User: A phenylalanine sits on a strand in the binding site of my target, a phage transcriptional regulator from Bifidobacterium, possibly just one domain of it. The binder is a 76-residue minibinder.

Target sequence: MREPMNVTATAERSGGWWAVEVPEIPGLFTQARRLDQIDAMVRDAAGMLGREVGTVTVEPRLSEQDERMLAELLDARRQASEAQSHASSLTRATVDALRAQGMTVRDVADIIGVTPQRVSTIANA

Starting binder: MSNLERYGERLASMEAPDEISRDFYFRNMDALIETIKEAPKEERKRVIKRVLEAMKKNPYASERAKKALEEALKEA

Predicted starting complex, target first:
Amino acid sequence: MREPMNVTATAERSGGWWAVEVPEIPGLFTQARRLDQIDAMVRDAAGMLGREVGTVTVEPRLSEQDERMLAELLDARRQASEAQSHASSLTRATVDALRAQGMTVRDVADIIGVTPQRVSTIANA
Amino acid sequence: MSNLERYGERLASMEAPDEISRDFYFRNMDALIETIKEAPKEERKRVIKRVLEAMKKNPYASERAKKALEEALKEA
């Protein structure tokens, strides 16, 4: 019974390639043009070395500057997502409250600044 | 051709257009030599000769890497 090993493929950008090392298998090196090719390249190289591989976790190594840029982007996306979710909740609550007072779909739409179709969609959900 | 020959040929054929990738190339060759030492004795010279043939065809293969493989061939 074979015992496949889960491995990490660390990838560093160099010369138009991702230079790939696998710490768990000393002596395993490969390269790939794209990150999505690394799993297959590692499996192929491991097979040539007589090793079976389970999960390959690809870890790109970015510069400190690029890591900071990525973190800032992801944080901004998270904040935008939360704000949109909050606005959606408030919109539903407002439609519900105004409709419960007997306001028409059309009047609610005028008040909150959306189409009557949008109000109907929210009220029927 | 054995799997070790295929692997060695692949490593020896890698592109190394800049200083970082040239260092990566040499580290690969150095590690490959150690891997070859673990192979059956009858295989070692064959693998090293195959790797050297691939290096001759690769404009990125450095003289330092070739000399390391040539020394390994003498020790095999």

How do they meet?

Advisor: That residue, target Phe29, touches the binder's first two helices. The first also lies against a target helix bearing Met48, while the connecting loop reaches target Trp17. All structures here are computed, and each mutation's effect is inferred from how a model rates the predicted interface, without any measurement. Each variant alters the incumbent, the best design so far, and is compared with it.

User: What does p.Thr35Ile do?

Advisor: Binder Thr35, in the second helix, only grazes target Leu49. With isoleucine, computed binding goes up, and this variant becomes the incumbent. Ile35 rests against target Gly27 and Leu49, so a larger, nonpolar side chain probably covers this hydrophobic spot more fully.

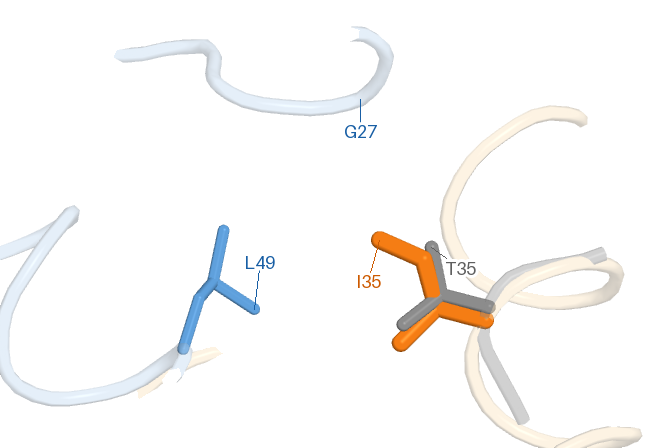
The p.Thr35Ile mutation, with the old side chain gray, the new one orange, and target Gly27 and Leu49 blue. In every panel, a dashed line is a polar contact in that particular model; some don't hold up in repeat predictions, and the text doesn't count them.

User: And p.Tyr7Trp?

Advisor: Tyr7, in the binder's first helix, hydrogen-bonds to the target backbone at Gly27 and Phe29 and nestles against Ala45, Met48 and Leu49. The predicted loss is large. No reliable bound arrangement emerges, plausibly because tryptophan lacks the hydroxyl and is too broad for the space tyrosine fills.

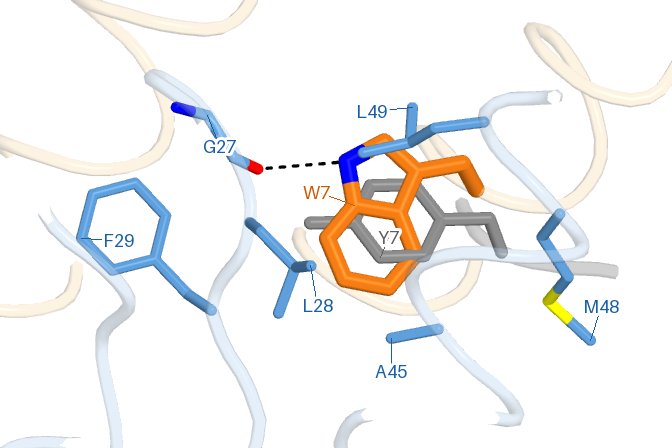
The p.Tyr7Trp mutation among target Gly27, Leu28, Phe29, Ala45, Met48 and Leu49.

User: What about p.Asn3Tyr?

Advisor: Asn3, near the start of the binder's first helix, leans on target Met48. Predicted affinity decreases, so asparagine stays. Tyrosine still touches Met48, and the contacts alone do not explain the drop.

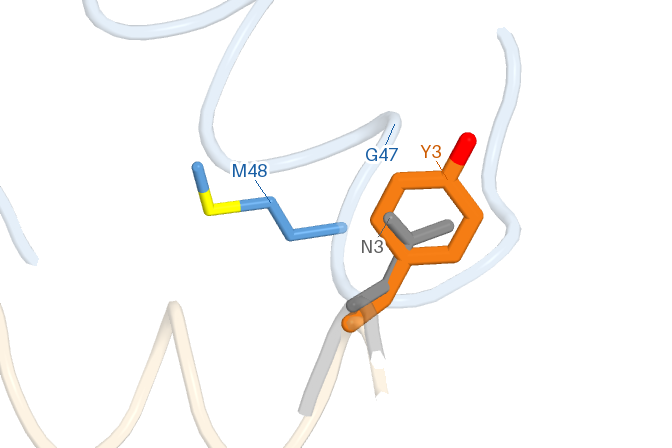
The p.Asn3Tyr mutation beside target Gly47 and Met48.

User: How does p.Arg6Leu fare?

Advisor: Binder Arg6, a helical turn along, also lies against target Met48. Computed binding is about the same, and the incumbent stands. Leucine keeps that contact, suggesting that the positive charge contributes little here.

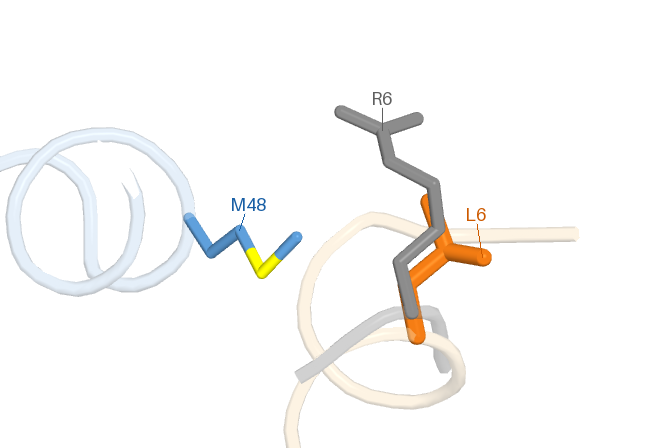
The p.Arg6Leu mutation with target Met48.

User: What happens with p.Glu15Asp?

Advisor: Glu15, in the binder's loop, rests on target Trp17 and hydrogen-bonds to it, forms a salt bridge with Arg33, and bonds through its own backbone to Gln31. Predicted affinity holds steady, and glutamate is retained. The shorter aspartate loses the salt bridge but keeps the rest, so that charge pair appears dispensable.

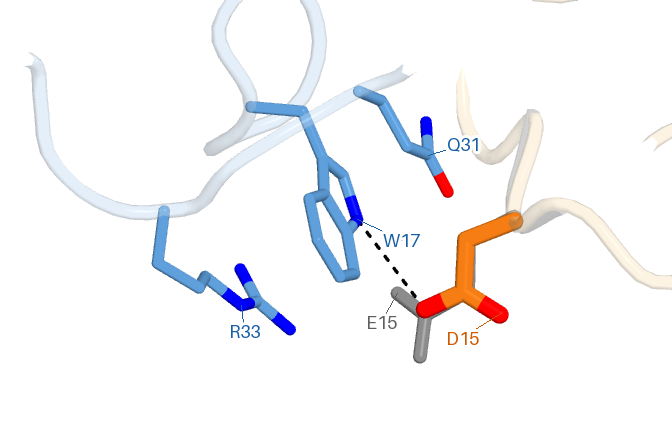
The p.Glu15Asp mutation with target Trp17, Gln31 and Arg33.

User: And its neighbour, p.Met14Ser?

Advisor: Binder Met14 lies across Thr30 and Gln31 on a target strand. Computed binding goes down sharply, and the binder can no longer be placed with confidence. Serine is probably too short and polar to replace methionine's packing against the strand.

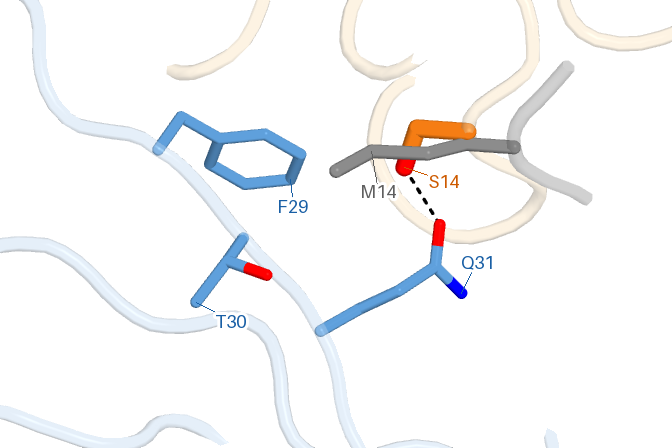
The p.Met14Ser mutation near target Phe29, Thr30 and Gln31.

User: What does p.Asn3Phe give?

Advisor: The incumbent still has Asn3 against target Met48. This variant is expected to be a much weaker binder, and it has no dependable docked structure. Both aromatic replacements fare poorly, hinting that a rigid ring fits badly here, though why phenylalanine costs more than tyrosine is unclear.

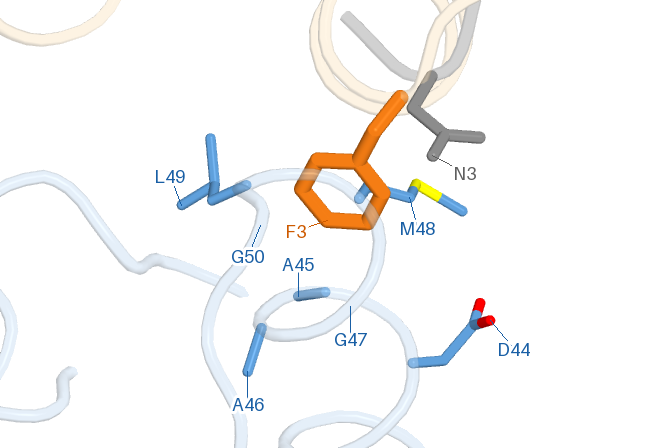
The p.Asn3Phe variant laid onto the incumbent's pose, beside target residues Asp44 through Gly50.

User: How about p.Ile35Ala?

Advisor: Binder Ile35 covers target Gly27 and Leu49. Alanine brings a large predicted loss, leaving the binding geometry uncertain. Isoleucine ranks above threonine and alanine far below isoleucine, which suggests that this position needs enough nonpolar bulk to reach the target.

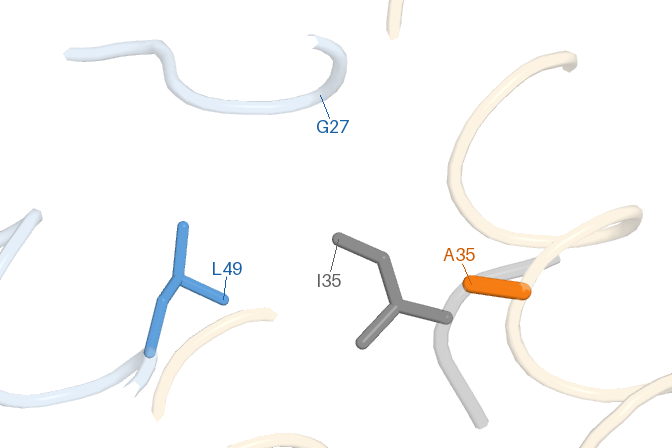
The p.Ile35Ala mutation opposite target Gly27 and Leu49.

User: What is the effect of p.Asp18Ser?

Advisor: Asp18, in the binder's loop, hydrogen-bonds to target Ser14 and the backbone of Gly15. Computed binding is essentially unchanged, so aspartate remains. Serine keeps only the bond to Ser14, implying that a small, neutral polar group can serve here too.

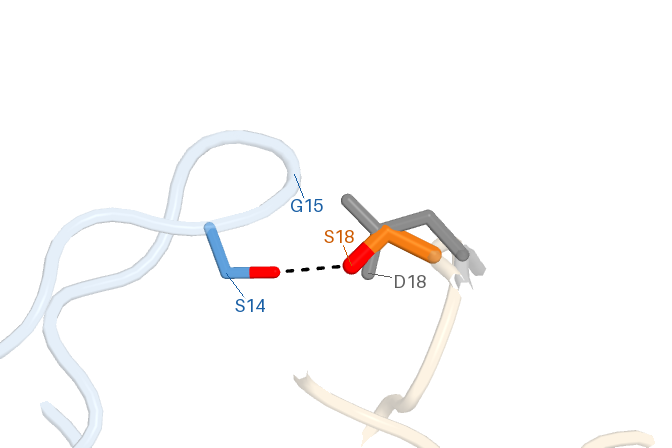
The p.Asp18Ser mutation beside target Ser14 and Gly15.

User: And p.Leu11Lys?

Advisor: Leu11, in the binder's first helix, presses on target Phe29. Predicted affinity decreases. Lysine still touches Phe29 and adds hydrogen bonds to its backbone and to target Thr30, while binder Pro17 loses contact with target Gly15. The new bonds may not repay the cost of drawing a charged group out of water.

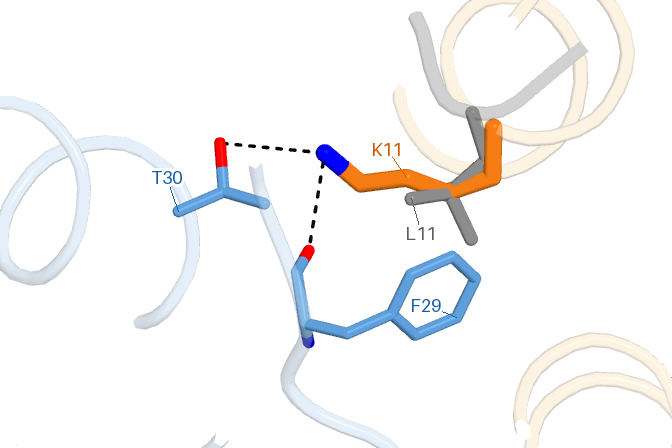
The p.Leu11Lys mutation with target Phe29 and Thr30.

User: Where does p.Phe24His land?

Advisor: Phe24, in the binder's second helix, spans target Ala19, Val20, Glu21 and Phe29. There is no clear predicted gain or loss, and phenylalanine is kept. Histidine retains the Ala19 contact and hydrogen-bonds to target Glu12, perhaps offsetting the lost packing with a polar interaction.

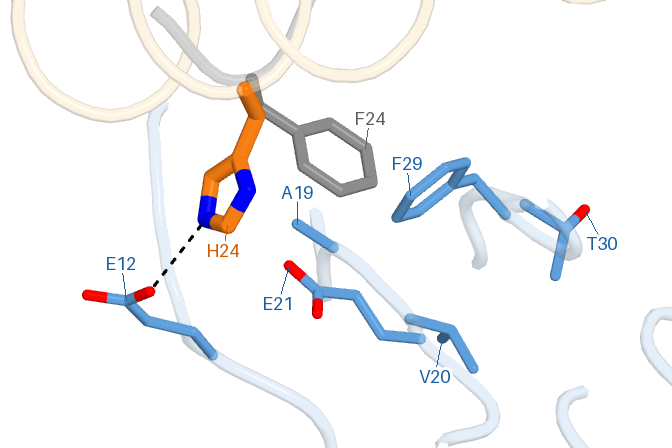
The p.Phe24His mutation with target Glu12, Ala19, Val20, Glu21, Phe29 and Thr30.

User: What about p.Ala31Leu?

Advisor: Ala31, also in the binder's second helix, sits against target Phe29. Computed binding goes down steeply, with no trustworthy model of the complex. Alanine's methyl group probably fills the available room, so leucine would push the helix away.

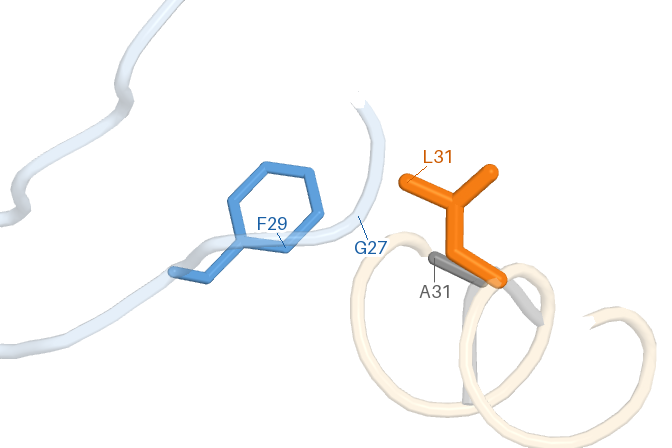
The p.Ala31Leu mutation near target Gly27 and Phe29.

User: How does p.Arg27Thr compare?

Advisor: Binder Arg27 reaches from the second helix to form a salt bridge with target Glu21. The variant is expected to be a weaker binder. Threonine makes no lasting contact with the target, presumably because it has neither the length nor the charge to pair with that glutamate.

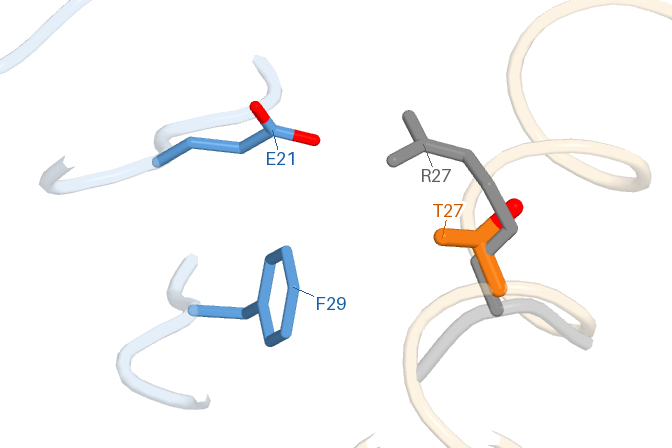
The p.Arg27Thr mutation with target Glu21 and Phe29.

User: And p.Asn3Lys?

Advisor: Binder Asn3 again starts out touching target Met48. Predicted affinity stays level, and the incumbent is unchanged. Lysine also rests on Met48, and its flexible chain may adapt where the aromatic rings cannot.

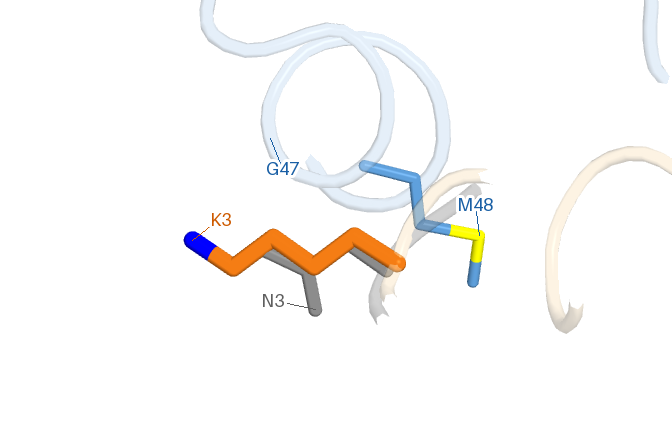
The p.Asn3Lys mutation beside target Gly47 and Met48.

User: What does p.Ile20Pro do?

Advisor: Ile20, at the start of the binder's second helix, contacts target Ser14. The result is a predicted gain, so Pro20 joins Ile35 in the incumbent. Proline only brushes Ser14, and binder Asp18 and Ser21 lose their hydrogen bonds to that residue, so the contacts do not account for the gain. Proline often suits a helix's first turn, and it may steady the backbone where the loop ends.

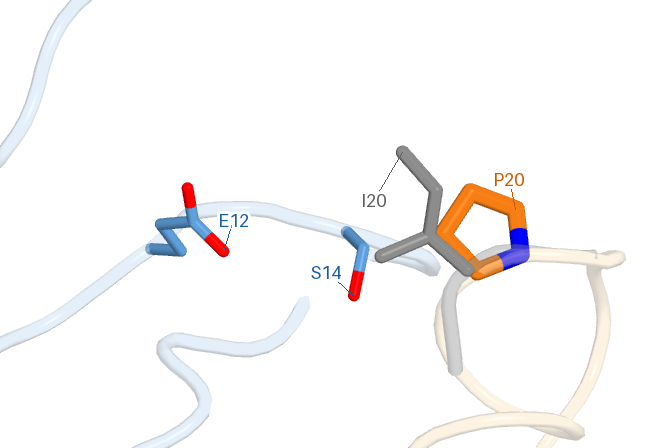
The p.Ile20Pro mutation near target Glu12 and Ser14.

User: How does p.Glu15Asp behave in this background?

Advisor: Binder Glu15 still lies on target Trp17, hydrogen-bonds to it and pairs with Arg33. Once more computed binding hardly moves, and glutamate stays. Aspartate keeps the Trp17 interactions, gives up the salt bridge and adds a bond from its backbone to target Gln31. Either acid seems adequate.

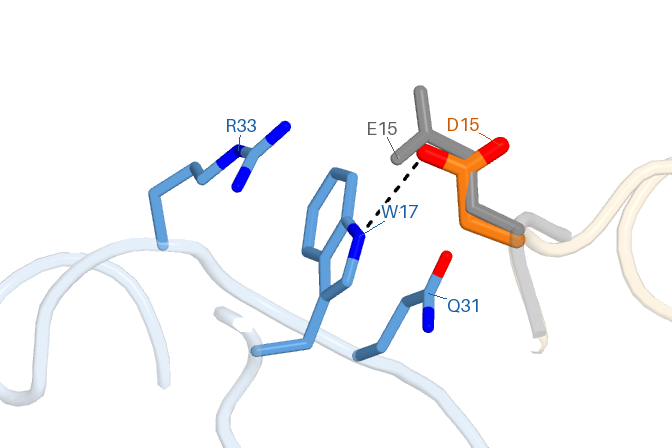
The p.Glu15Asp mutation among target Trp17, Gln31 and Arg33.

User: What about p.Arg6Val?

Advisor: In this incumbent, binder Arg6 just skims target Met48. Predicted affinity decreases with valine, although it does settle against Met48, so contact alone offers no explanation. Leucine is tolerated in the earlier background, which points tentatively to shape: valine branches close to the backbone and tends to suit helices less well.

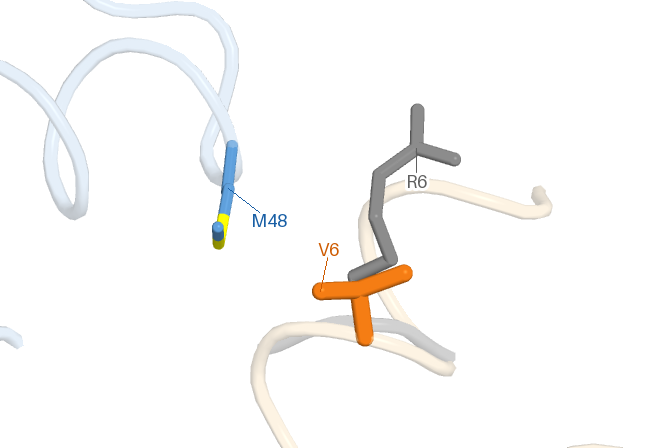
The p.Arg6Val mutation with target Met48.

User: And p.Asn28Ala?

Advisor: Asn28, in the binder's second helix, abuts target Phe29. This variant is expected to be a stronger binder and becomes the incumbent. Alanine keeps the Phe29 contact, while binder Phe24 picks up target Val20 and binder Met14 lets go of target Thr30. A small nonpolar group probably suits the aromatic ring better than a polar amide does.

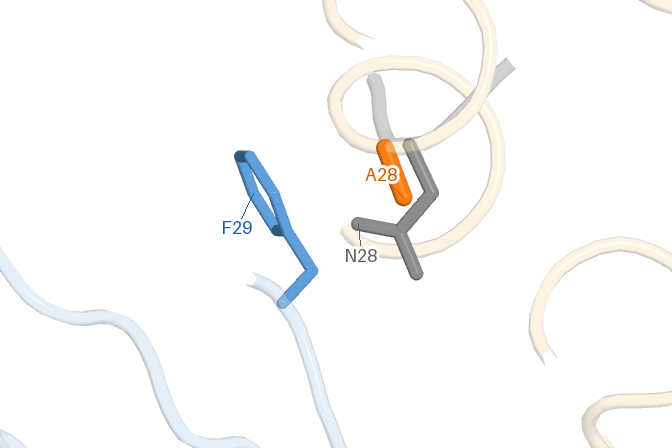
The p.Asn28Ala mutation against target Phe29.

User: Which design ranks highest overall?

Advisor: The one carrying p.Ile20Pro, p.Asn28Ala and p.Thr35Ile. Its predicted affinity is far above that of the starting binder, and its interface is modelled with confidence.

Its sequence: MSNLERYGERLASMEAPDEPSRDFYFRAMDALIEIIKEAPKEERKRVIKRVLEAMKKNPYASERAKKALEEALKEA

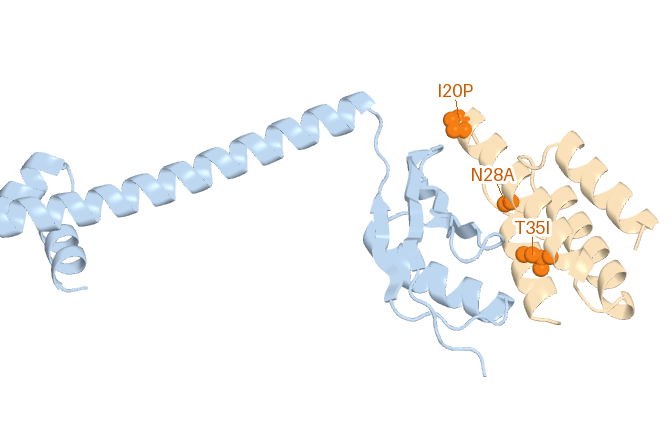
The whole final complex, with the target pale blue, the binder pale orange, and the changed side chains Pro20, Ala28 and Ile35 as orange spheres.

User: What does this target want from a binder?

Advisor: The predictions favor a close, nonpolar fit around target Phe29, with leucine at binder position 11 and small alanines at 28 and 31. Nearby they favor binder Tyr7, which combines hydrogen bonds to the target backbone with packing against the target helix, and Ile35, which reaches target Gly27 and Leu49. Binder Met14 supplies a long side chain against target Gln31, and binder Arg27 a positive charge for target Glu21. Proline is preferred at position 20, possibly for its effect on the binder's own shape.

Other binder positions look more forgiving. Taken singly, lysine at 3, leucine at 6, aspartate at 15, serine at 18 and histidine at 24 each leave computed binding about where it is.

The predictions disfavor aromatic rings at binder position 3, valine at 6, tryptophan at 7, lysine at 11 and leucine's bulk at 31, along with short side chains at 14, 27 and 35. Matching each side chain's size and polarity to its patch appears to matter more than adding hydrogen bonds.